Student: The target is a ubiquitin-like domain-containing protein from Euteleosteomorpha.

Target sequence: MGKIYQVLVNGLKGQRITVDLCNTEEQMQKMTVLQLKEKISERLPDTAGLENIRLIFTDKALDGETTLLSSYGIQHMSVIQMVIKVPGGLLS

Starting minibinder: SRRRQRRIRRYIDLEKEYIENTRKMVERMEAEKELEEDRNFLRIFLAYSEEALEEVKRAGASRELIRMQEENIRMLRRILRRVERKIRRARQ

The two are predicted to dock like this:
Amino acid sequence: MGKIYQVLVNGLKGQRITVDLCNTEEQMQKMTVLQLKEKISERLPDTAGLENIRLIFTDKALDGETTLLSSYGIQHMSVIQMVIKVPGGLLS
Amino acid sequence: SRRRQRRIRRYIDLEKEYIENTRKMVERMEAEKELEEDRNFLRIFLAYSEEALEEVKRAGASRELIRMQEENIRMLRRILRRVERKIRRARQ
Repeated sequence: MGKIYQVLVNGLKGQRITVDLCNTEEQMQKMTVLQLKEKISERLPDTAGLENIRLIFTDKALDGETTLLSSYGIQHMSVIQMVIKVPGGLLS
Repeated sequence: SRRRQRRIRRYIDLEKEYIENTRKMVERMEAEKELEEDRNFLRIFLAYSEEALEEVKRAGASRELIRMQEENIRMLRRILRRVERKIRRARQ
């Protein structure tokens, strides 16, 4: 009823942060990878560009930003790995 | 440019720190399920690290920076092999 749907994100320095996603199952079923990246960036003190965040769940890279989290099997309290790819601005 | 070389170095140093923290975590880890999750993550992270090597080469990174990224890749491979050995032991 008052449940907050959350995931755990492992960051670059080995920290694990809890990220609140939404508070209804309907919202959880509609959440996309892009929306997840946006919520993660809200928790970071120095916001990396969203394009530089790569997320990994189990054996899958979350490459489809419009793809639903549920299609990857992500659910309440799933553990997601985060890495920062080489920023395009550094190489262009 | 010197600005670009410094930015590439910061990225490589950040990746090195993350790899070292991961190595320490894996040393203490014994549960098969956690080890399998780390193995899956490390396989993807290694692929990203190899892509980053090619990107920094195309950006004209110094030989020193290229060698630093190659060492990061070697460390990731060693960690992955250790995780795979631990999984085999945990299954017995």

All structures and binding changes here are computed predictions, not laboratory measurements.

In the binder's first helix, Y18 rests against target L12 and V83. How would you characterise the impact of Y18->L on the bound state?

Tutor: The bound state is predicted to be stabilised, and this variant becomes the parent sequence. Leucine keeps both contacts, so a smaller, wholly nonpolar side chain probably fits this hydrophobic patch better.

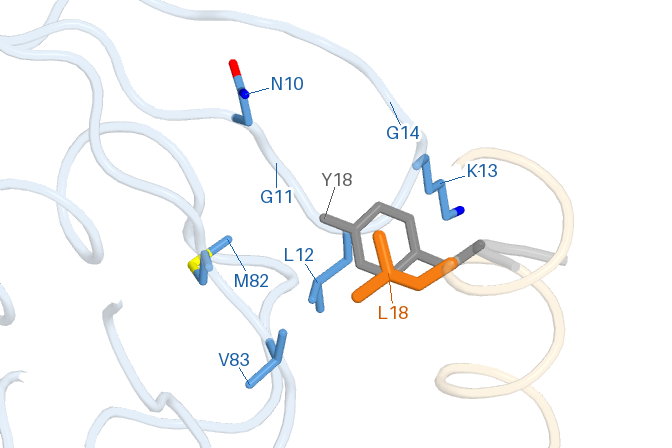
Y18->L near target L12 and V83, with the old side chain gray, the new one orange and target residues blue. Throughout, dashed lines are the polar contacts of just the one model drawn; the text follows the consensus of the predictions, so the two can differ.

Student: Binder R10 has no steady target contact, while A52, in the second helix, meets target V86. Do R10->L and A52->Y together weaken or strengthen binding?

Tutor: They greatly weaken predicted binding, so both are dropped. The binder can no longer be placed reliably. Tyrosine may be too bulky beside target V86, though neither mutation is tested alone.

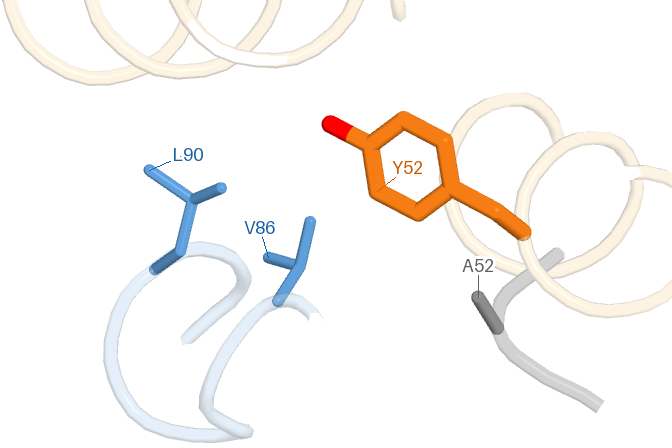
A52->Y beside target V86 and L90.

Student: Binder R4 grazes target L90, and L18 sits against target L12 and V83. Would you expect R4->M with L18->H to help engagement?

Tutor: No, they should hinder it severely, and the parent sequence stays. M4 finds no steady partner, and H18 only brushes target L12 and L91. The binder shifts, separating its Y11 from target I84 and its F41 from target V83. Polar histidine on a hydrophobic patch is a plausible cause.

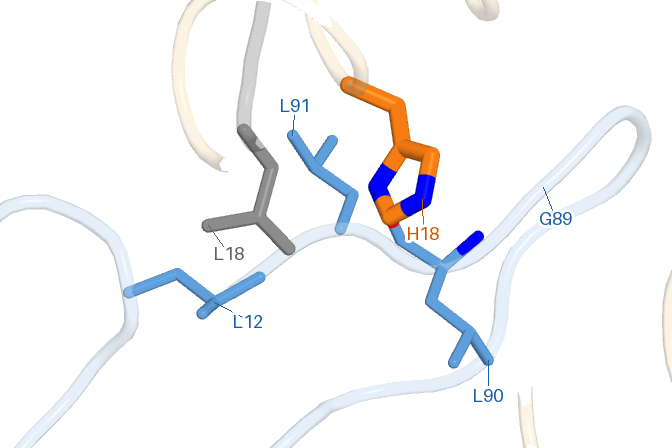
L18->H near target L12 and L91, with the old binder laid onto the new pose.

Student: Binder R10 lacks a steady partner, and A59 lightly touches target L90 and L91. R10->Y with A59->M: keep or toss, binding-wise?

Tutor: Either; predicted binding is about the same, and the parent sequence stays. Y10 skims target D46, M59 skims target P87 and G88, and binder E55 meets G88. These contacts seem too marginal to matter.

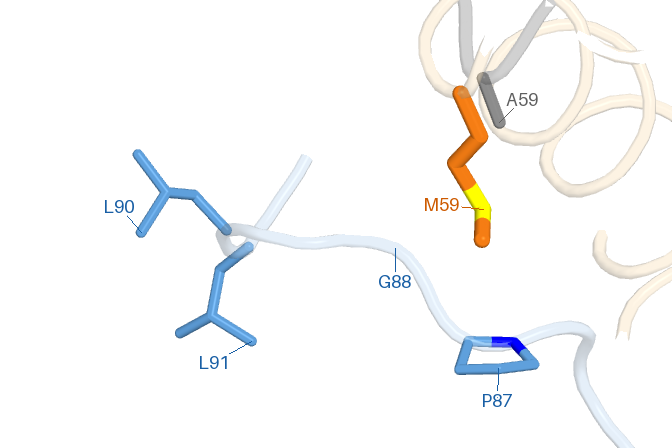
A59->M near target P87, G88, L90 and L91.

Student: In the first helix, binder R7 lies against target L90. Is R7->M affinity-enhancing, affinity-reducing or affinity-neutral?

Tutor: Affinity-enhancing in the prediction, so M7 joins the parent sequence. It contacts both P87 and L90 in the target's tail, and binder N21 gains a hydrogen bond to the backbone of target L12. Flexible, uncharged methionine probably suits those nonpolar tail residues.

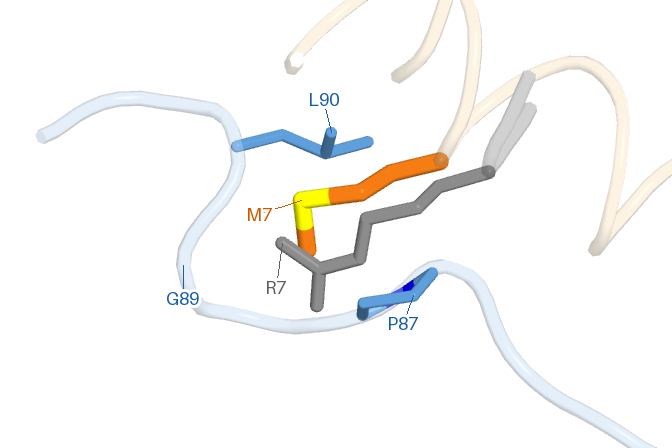
R7->M beside target P87, G89 and L90.

Student: With binder M7 against target P87 and L90, what does M7->K do to the bound state?

Tutor: It destabilises the modelled complex, so methionine stays. Lysine only grazes target L90, binder N21 loses its hydrogen bond, and binder V56 leaves target V86. Both lysine and arginine trail methionine, suggesting that this site prefers a nonpolar tip to a positive one.

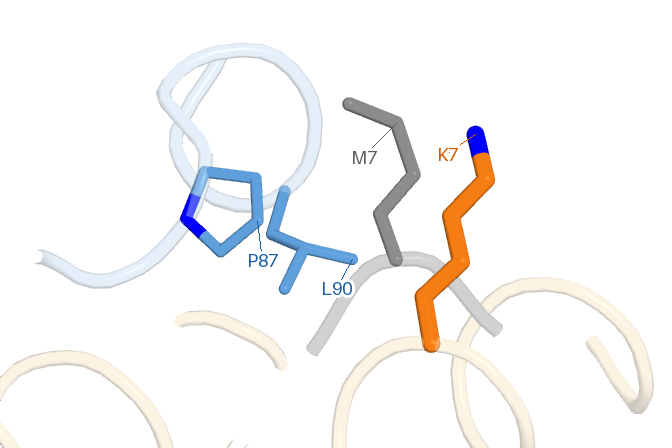
M7->K beside target P87 and L90.

Student: Binder Y11 covers target I84, K85 and V86, while binder F41 covers target I56, Q81 and V83. Do Y11->D and F41->Y weaken or strengthen binding?

Tutor: They sharply weaken predicted binding, and neither is kept. No reliable bound arrangement emerges. Replacing a broad ring with a short, charged aspartate could remove important packing, but the pair leaves the blame unresolved.

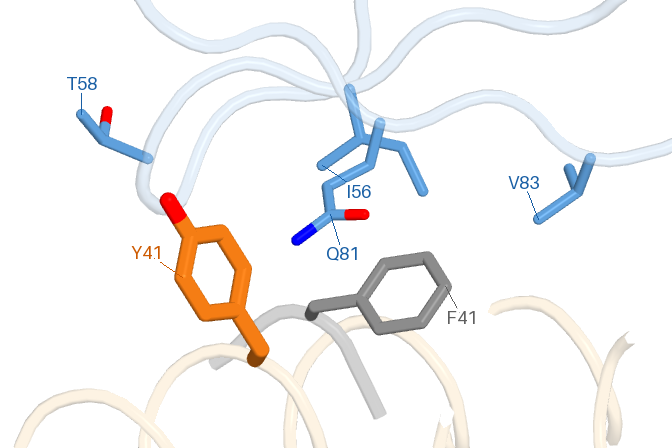
F41->Y near target I56, T58, Q81 and V83, with the variant laid onto the earlier design's pose.

Student: Binder E17 just brushes target L12 and K13. Should E17->K help the binder engage?

Tutor: No, it is expected to hinder engagement greatly, so E17 stays. Lysine makes no steady target contact, and binder V56 loses target V86, although binder Y11 gains target P87. The likely reason is electrostatic: glutamate can attract target K13 without packing closely, whereas lysine would repel it.

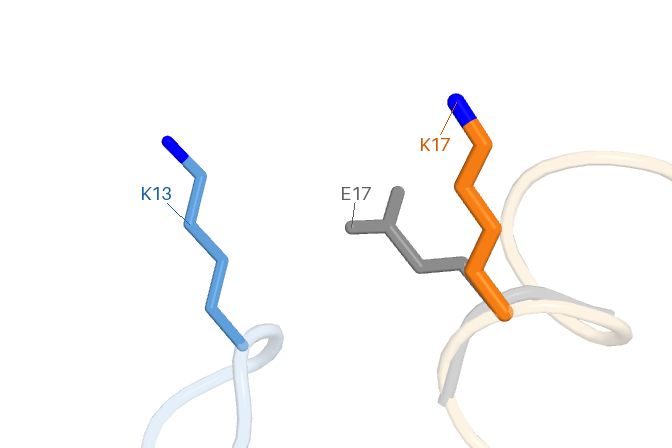
E17->K near target K13.

Student: Binder M7 contacts target P87 and L90, and I44, in the second helix, nestles against target I56, D59 and K60. M7->N with I44->H: keep or toss?

Tutor: Toss; predicted binding is far worse. The binder's placement is too uncertain to assign contacts. Both mutations make a hydrophobic side chain more polar, which may undermine two separate patches at once.

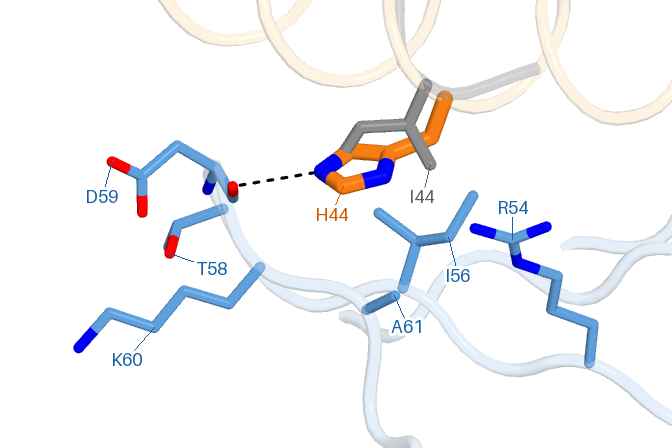
I44->H among target I56, D59, K60 and A61.

Student: Binder M7 still meets target P87 and L90, and binder F41 meets target I56, Q81 and V83. How would you categorise M7->R with F41->Y?

Tutor: Strongly affinity-reducing in the prediction, so neither carries forward. R7 retains only target L90. Y41 leaves target I56 and hydrogen-bonds to the backbone of target M82. Binder Y48 trades target I56 for K85, and binder E51 loses its salt bridge to target R54. Undoing the favourable methionine probably contributes; tyrosine's share is unclear.

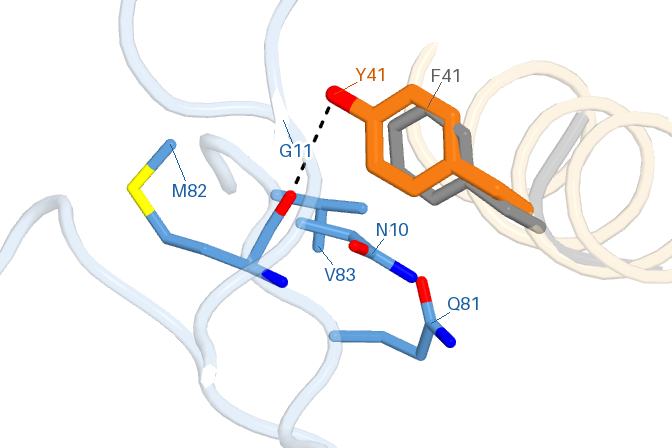
F41->Y near target Q81, M82 and V83, with the old binder laid onto the new pose.

Student: In the second helix, binder N40 touches target D59, and binder V56 touches target V86. How do N40->G and V56->F affect the bound state?

Tutor: They are predicted to stabilise it, and both enter the parent sequence. F56 reaches target V86 and L90, while G40 only skims target T58 and D59. Binder E37 now meets T58 and binder D38 hydrogen-bonds to target Q81, though binder N21 loses its bond to target L12. Glycine may allow a closer approach, or the ring may add useful packing; their effects are not separated.

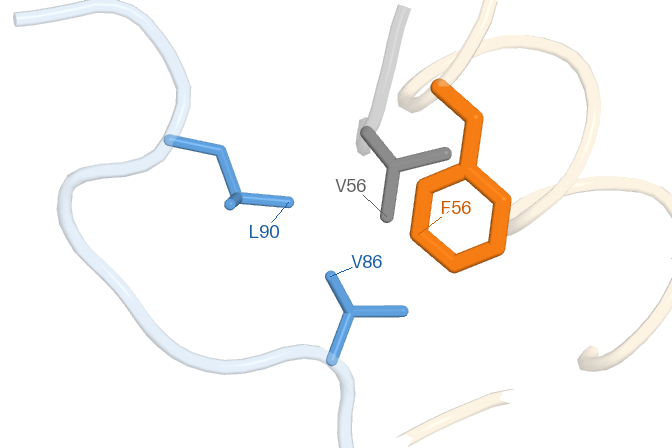
V56->F beside target V86 and L90.

Student: Binder N21 hydrogen-bonds to the backbone of target K13 and contacts target G14, while binder M25 grazes target N10. Do N21->Y and M25->R weaken or strengthen binding?

Tutor: They strengthen predicted binding, and both carry forward. Y21 keeps those interactions and adds packing against target K13. R25 only brushes target N10 and Q81, and binder E55 loses target V86. The ring's broader coverage of the loop may explain the gain, although arginine could contribute.

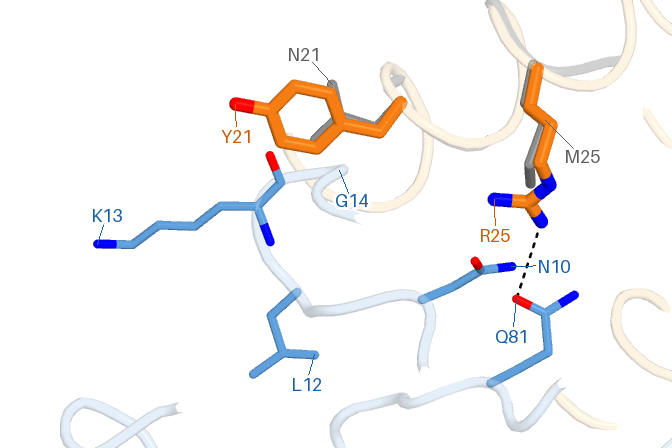
N21->Y and M25->R near target N10, K13, G14 and Q81.

Student: Binder D38 hydrogen-bonds to target Q81, and binder F45 leans on target V83. Would you expect D38->N with F45->I to help engagement?

Tutor: No, they should hinder it, so the parent sequence stays. I45 still meets target V83, but N38 loses the hydrogen bond. Binder L18 also leaves target L12, and binder I44 leaves target A61. Exchanging a flat ring for branched isoleucine may disturb neighbouring packing, with the lost bond possibly adding to the cost.

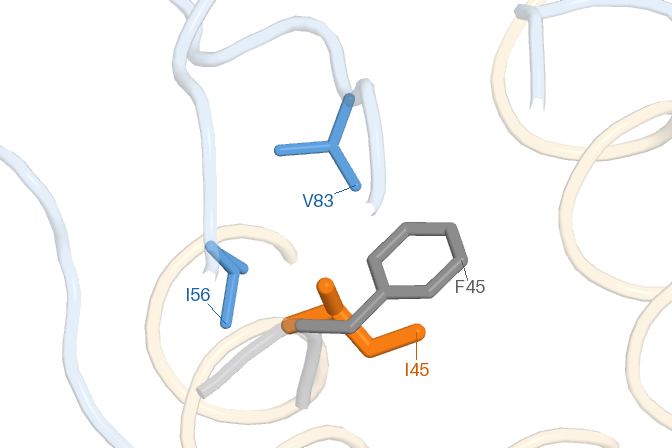
F45->I beside target I56 and V83.

Student: Binder I44 sits among target I56, D59, K60 and A61. I44->Y: keep or toss, binding-wise?

Tutor: Either; modelled binding hardly changes, and isoleucine stays. Tyrosine gives up target K60 but packs against and hydrogen-bonds to target R54. Elsewhere, binder R25 approaches the like-charged target R16. There seems to be room for a ring, with gains and costs perhaps cancelling.

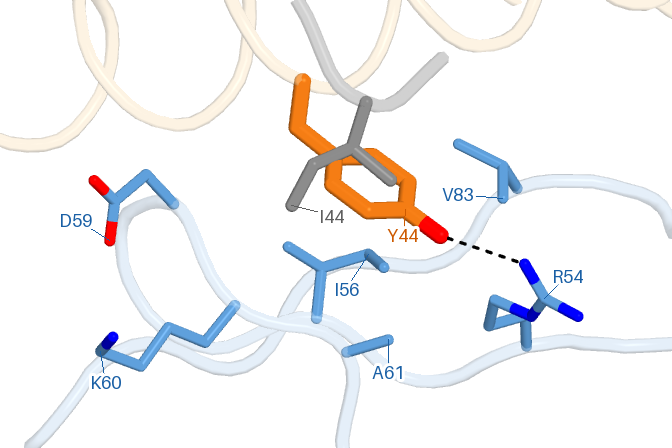
I44->Y among target R54, I56, D59 and A61.

Student: Binder R25 skims target N10 and Q81. Binder F41 contacts target I56, Q81 and V83 and shares a backbone hydrogen bond with target T58. Which affinity category fits R25->M with F41->Y?

Tutor: Affinity-neutral, by prediction, and neither is adopted. M25 grazes target N10, while Y41 contacts target I56, Q81 and M82, hydrogen-bonding to the M82 backbone. Tyrosine thus appears tolerable in this parent sequence, and binder R25 seems dispensable, unless the two effects offset each other.

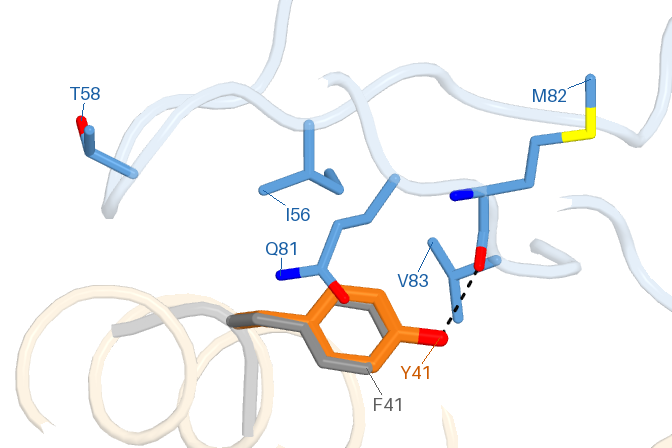
F41->Y beside target I56, Q81, M82 and V83.

Student: Binder D38 hydrogen-bonds to target Q81, and binder Y48 lies against target R54 and V83. How would you characterise the impact of D38->S with Y48->D?

Tutor: The bound state's predicted stability is essentially unaltered, so the parent sequence stays. S38 loses the hydrogen bond, but D48 forms salt bridges with target R54 and K85. Pairing with those positive residues may compensate for the lost bond and ring packing.

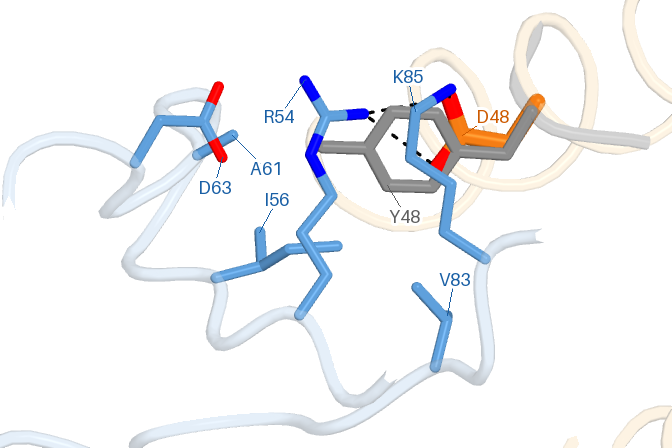
Y48->D near target R54, V83 and K85.

Student: Binder F56 now rests on target V86. Does F56->N weaken or strengthen binding?

Tutor: Neither; predicted binding is steady, and phenylalanine stays. Asparagine hydrogen-bonds to the backbone of target P87 and G89 and touches G88, while binder I12 and E15 take up contact with target V86. The tail's backbone apparently offers a polar alternative to hydrophobic packing.

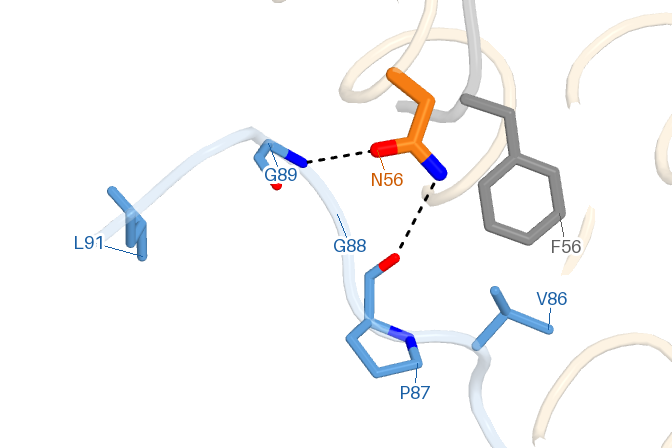
F56->N beside target V86, P87, G88 and G89.

Student: Binder F41 meets target I56, Q81, V83 and the T58 backbone, while binder I44 meets target I56, D59, K60 and A61. Should F41->Y with I44->T help engagement?

Tutor: No, predicted engagement seems unaffected, and neither is kept. Y41 trades target V83 for M82, again bonding to its backbone. T44 loses isoleucine's packing but hydrogen-bonds to the backbone of target D59. The new bonds plausibly balance the lost contacts.

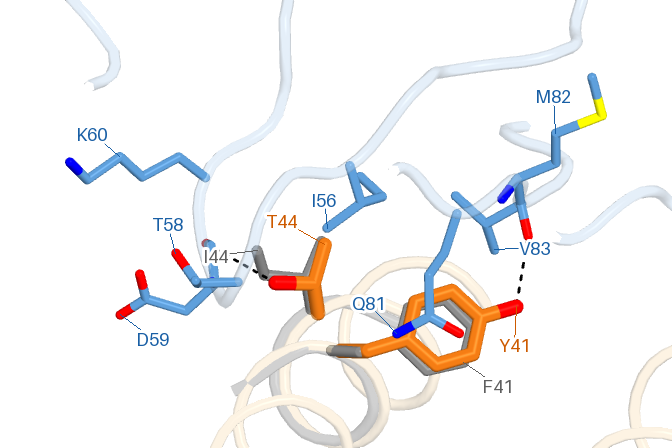
F41->Y and I44->T near target I56, T58, D59 and M82.

Student: Which design ranks best overall?

Tutor: The variant carrying R7->M, Y18->L, N21->Y, M25->R, N40->G and V56->F. Its predicted binding is far better than the starting design's, and its interface is modelled with confidence.

Final sequence: SRRRQRMIRRYIDLEKELIEYTRKRVERMEAEKELEEDRGFLRIFLAYSEEALEEFKRAGASRELIRMQEENIRMLRRILRRVERKIRRARQ

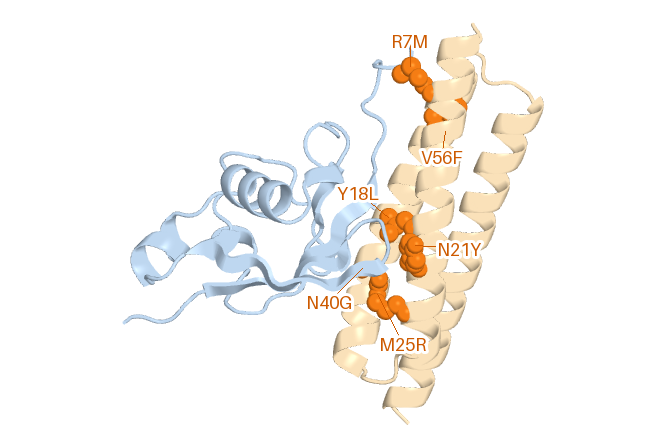
The whole final complex, with the target pale blue, the binder pale orange and side chains that differ from the start as orange spheres.

Student: What does this target want from a binder?

Tutor: The predictions favour hydrophobic coverage of target L12, I56 and V83 through V86, supplied by binder Y11, L14, L18, F41, I44, F45, Y48 and F56. Single mutations give the clearest support to leucine at binder position 18, methionine at 7 facing the target's tail, and glutamate at 17 near target K13. Binder Y21 with R25, and G40 with F56, are favoured as pairs.

Polar alternatives appear tolerated where they find a partner, though without a predicted gain. On the binder, these are tyrosine at 44, asparagine at 56 and, within paired mutations, tyrosine at 41, threonine at 44 and aspartate at 48.

The predictions disfavour positive charge at binder positions 7 and 17. With less certainty, because each comes with a second mutation, they also argue against aspartate at 11, histidine at 18 or 44, isoleucine at 45 and a bulky ring at 52.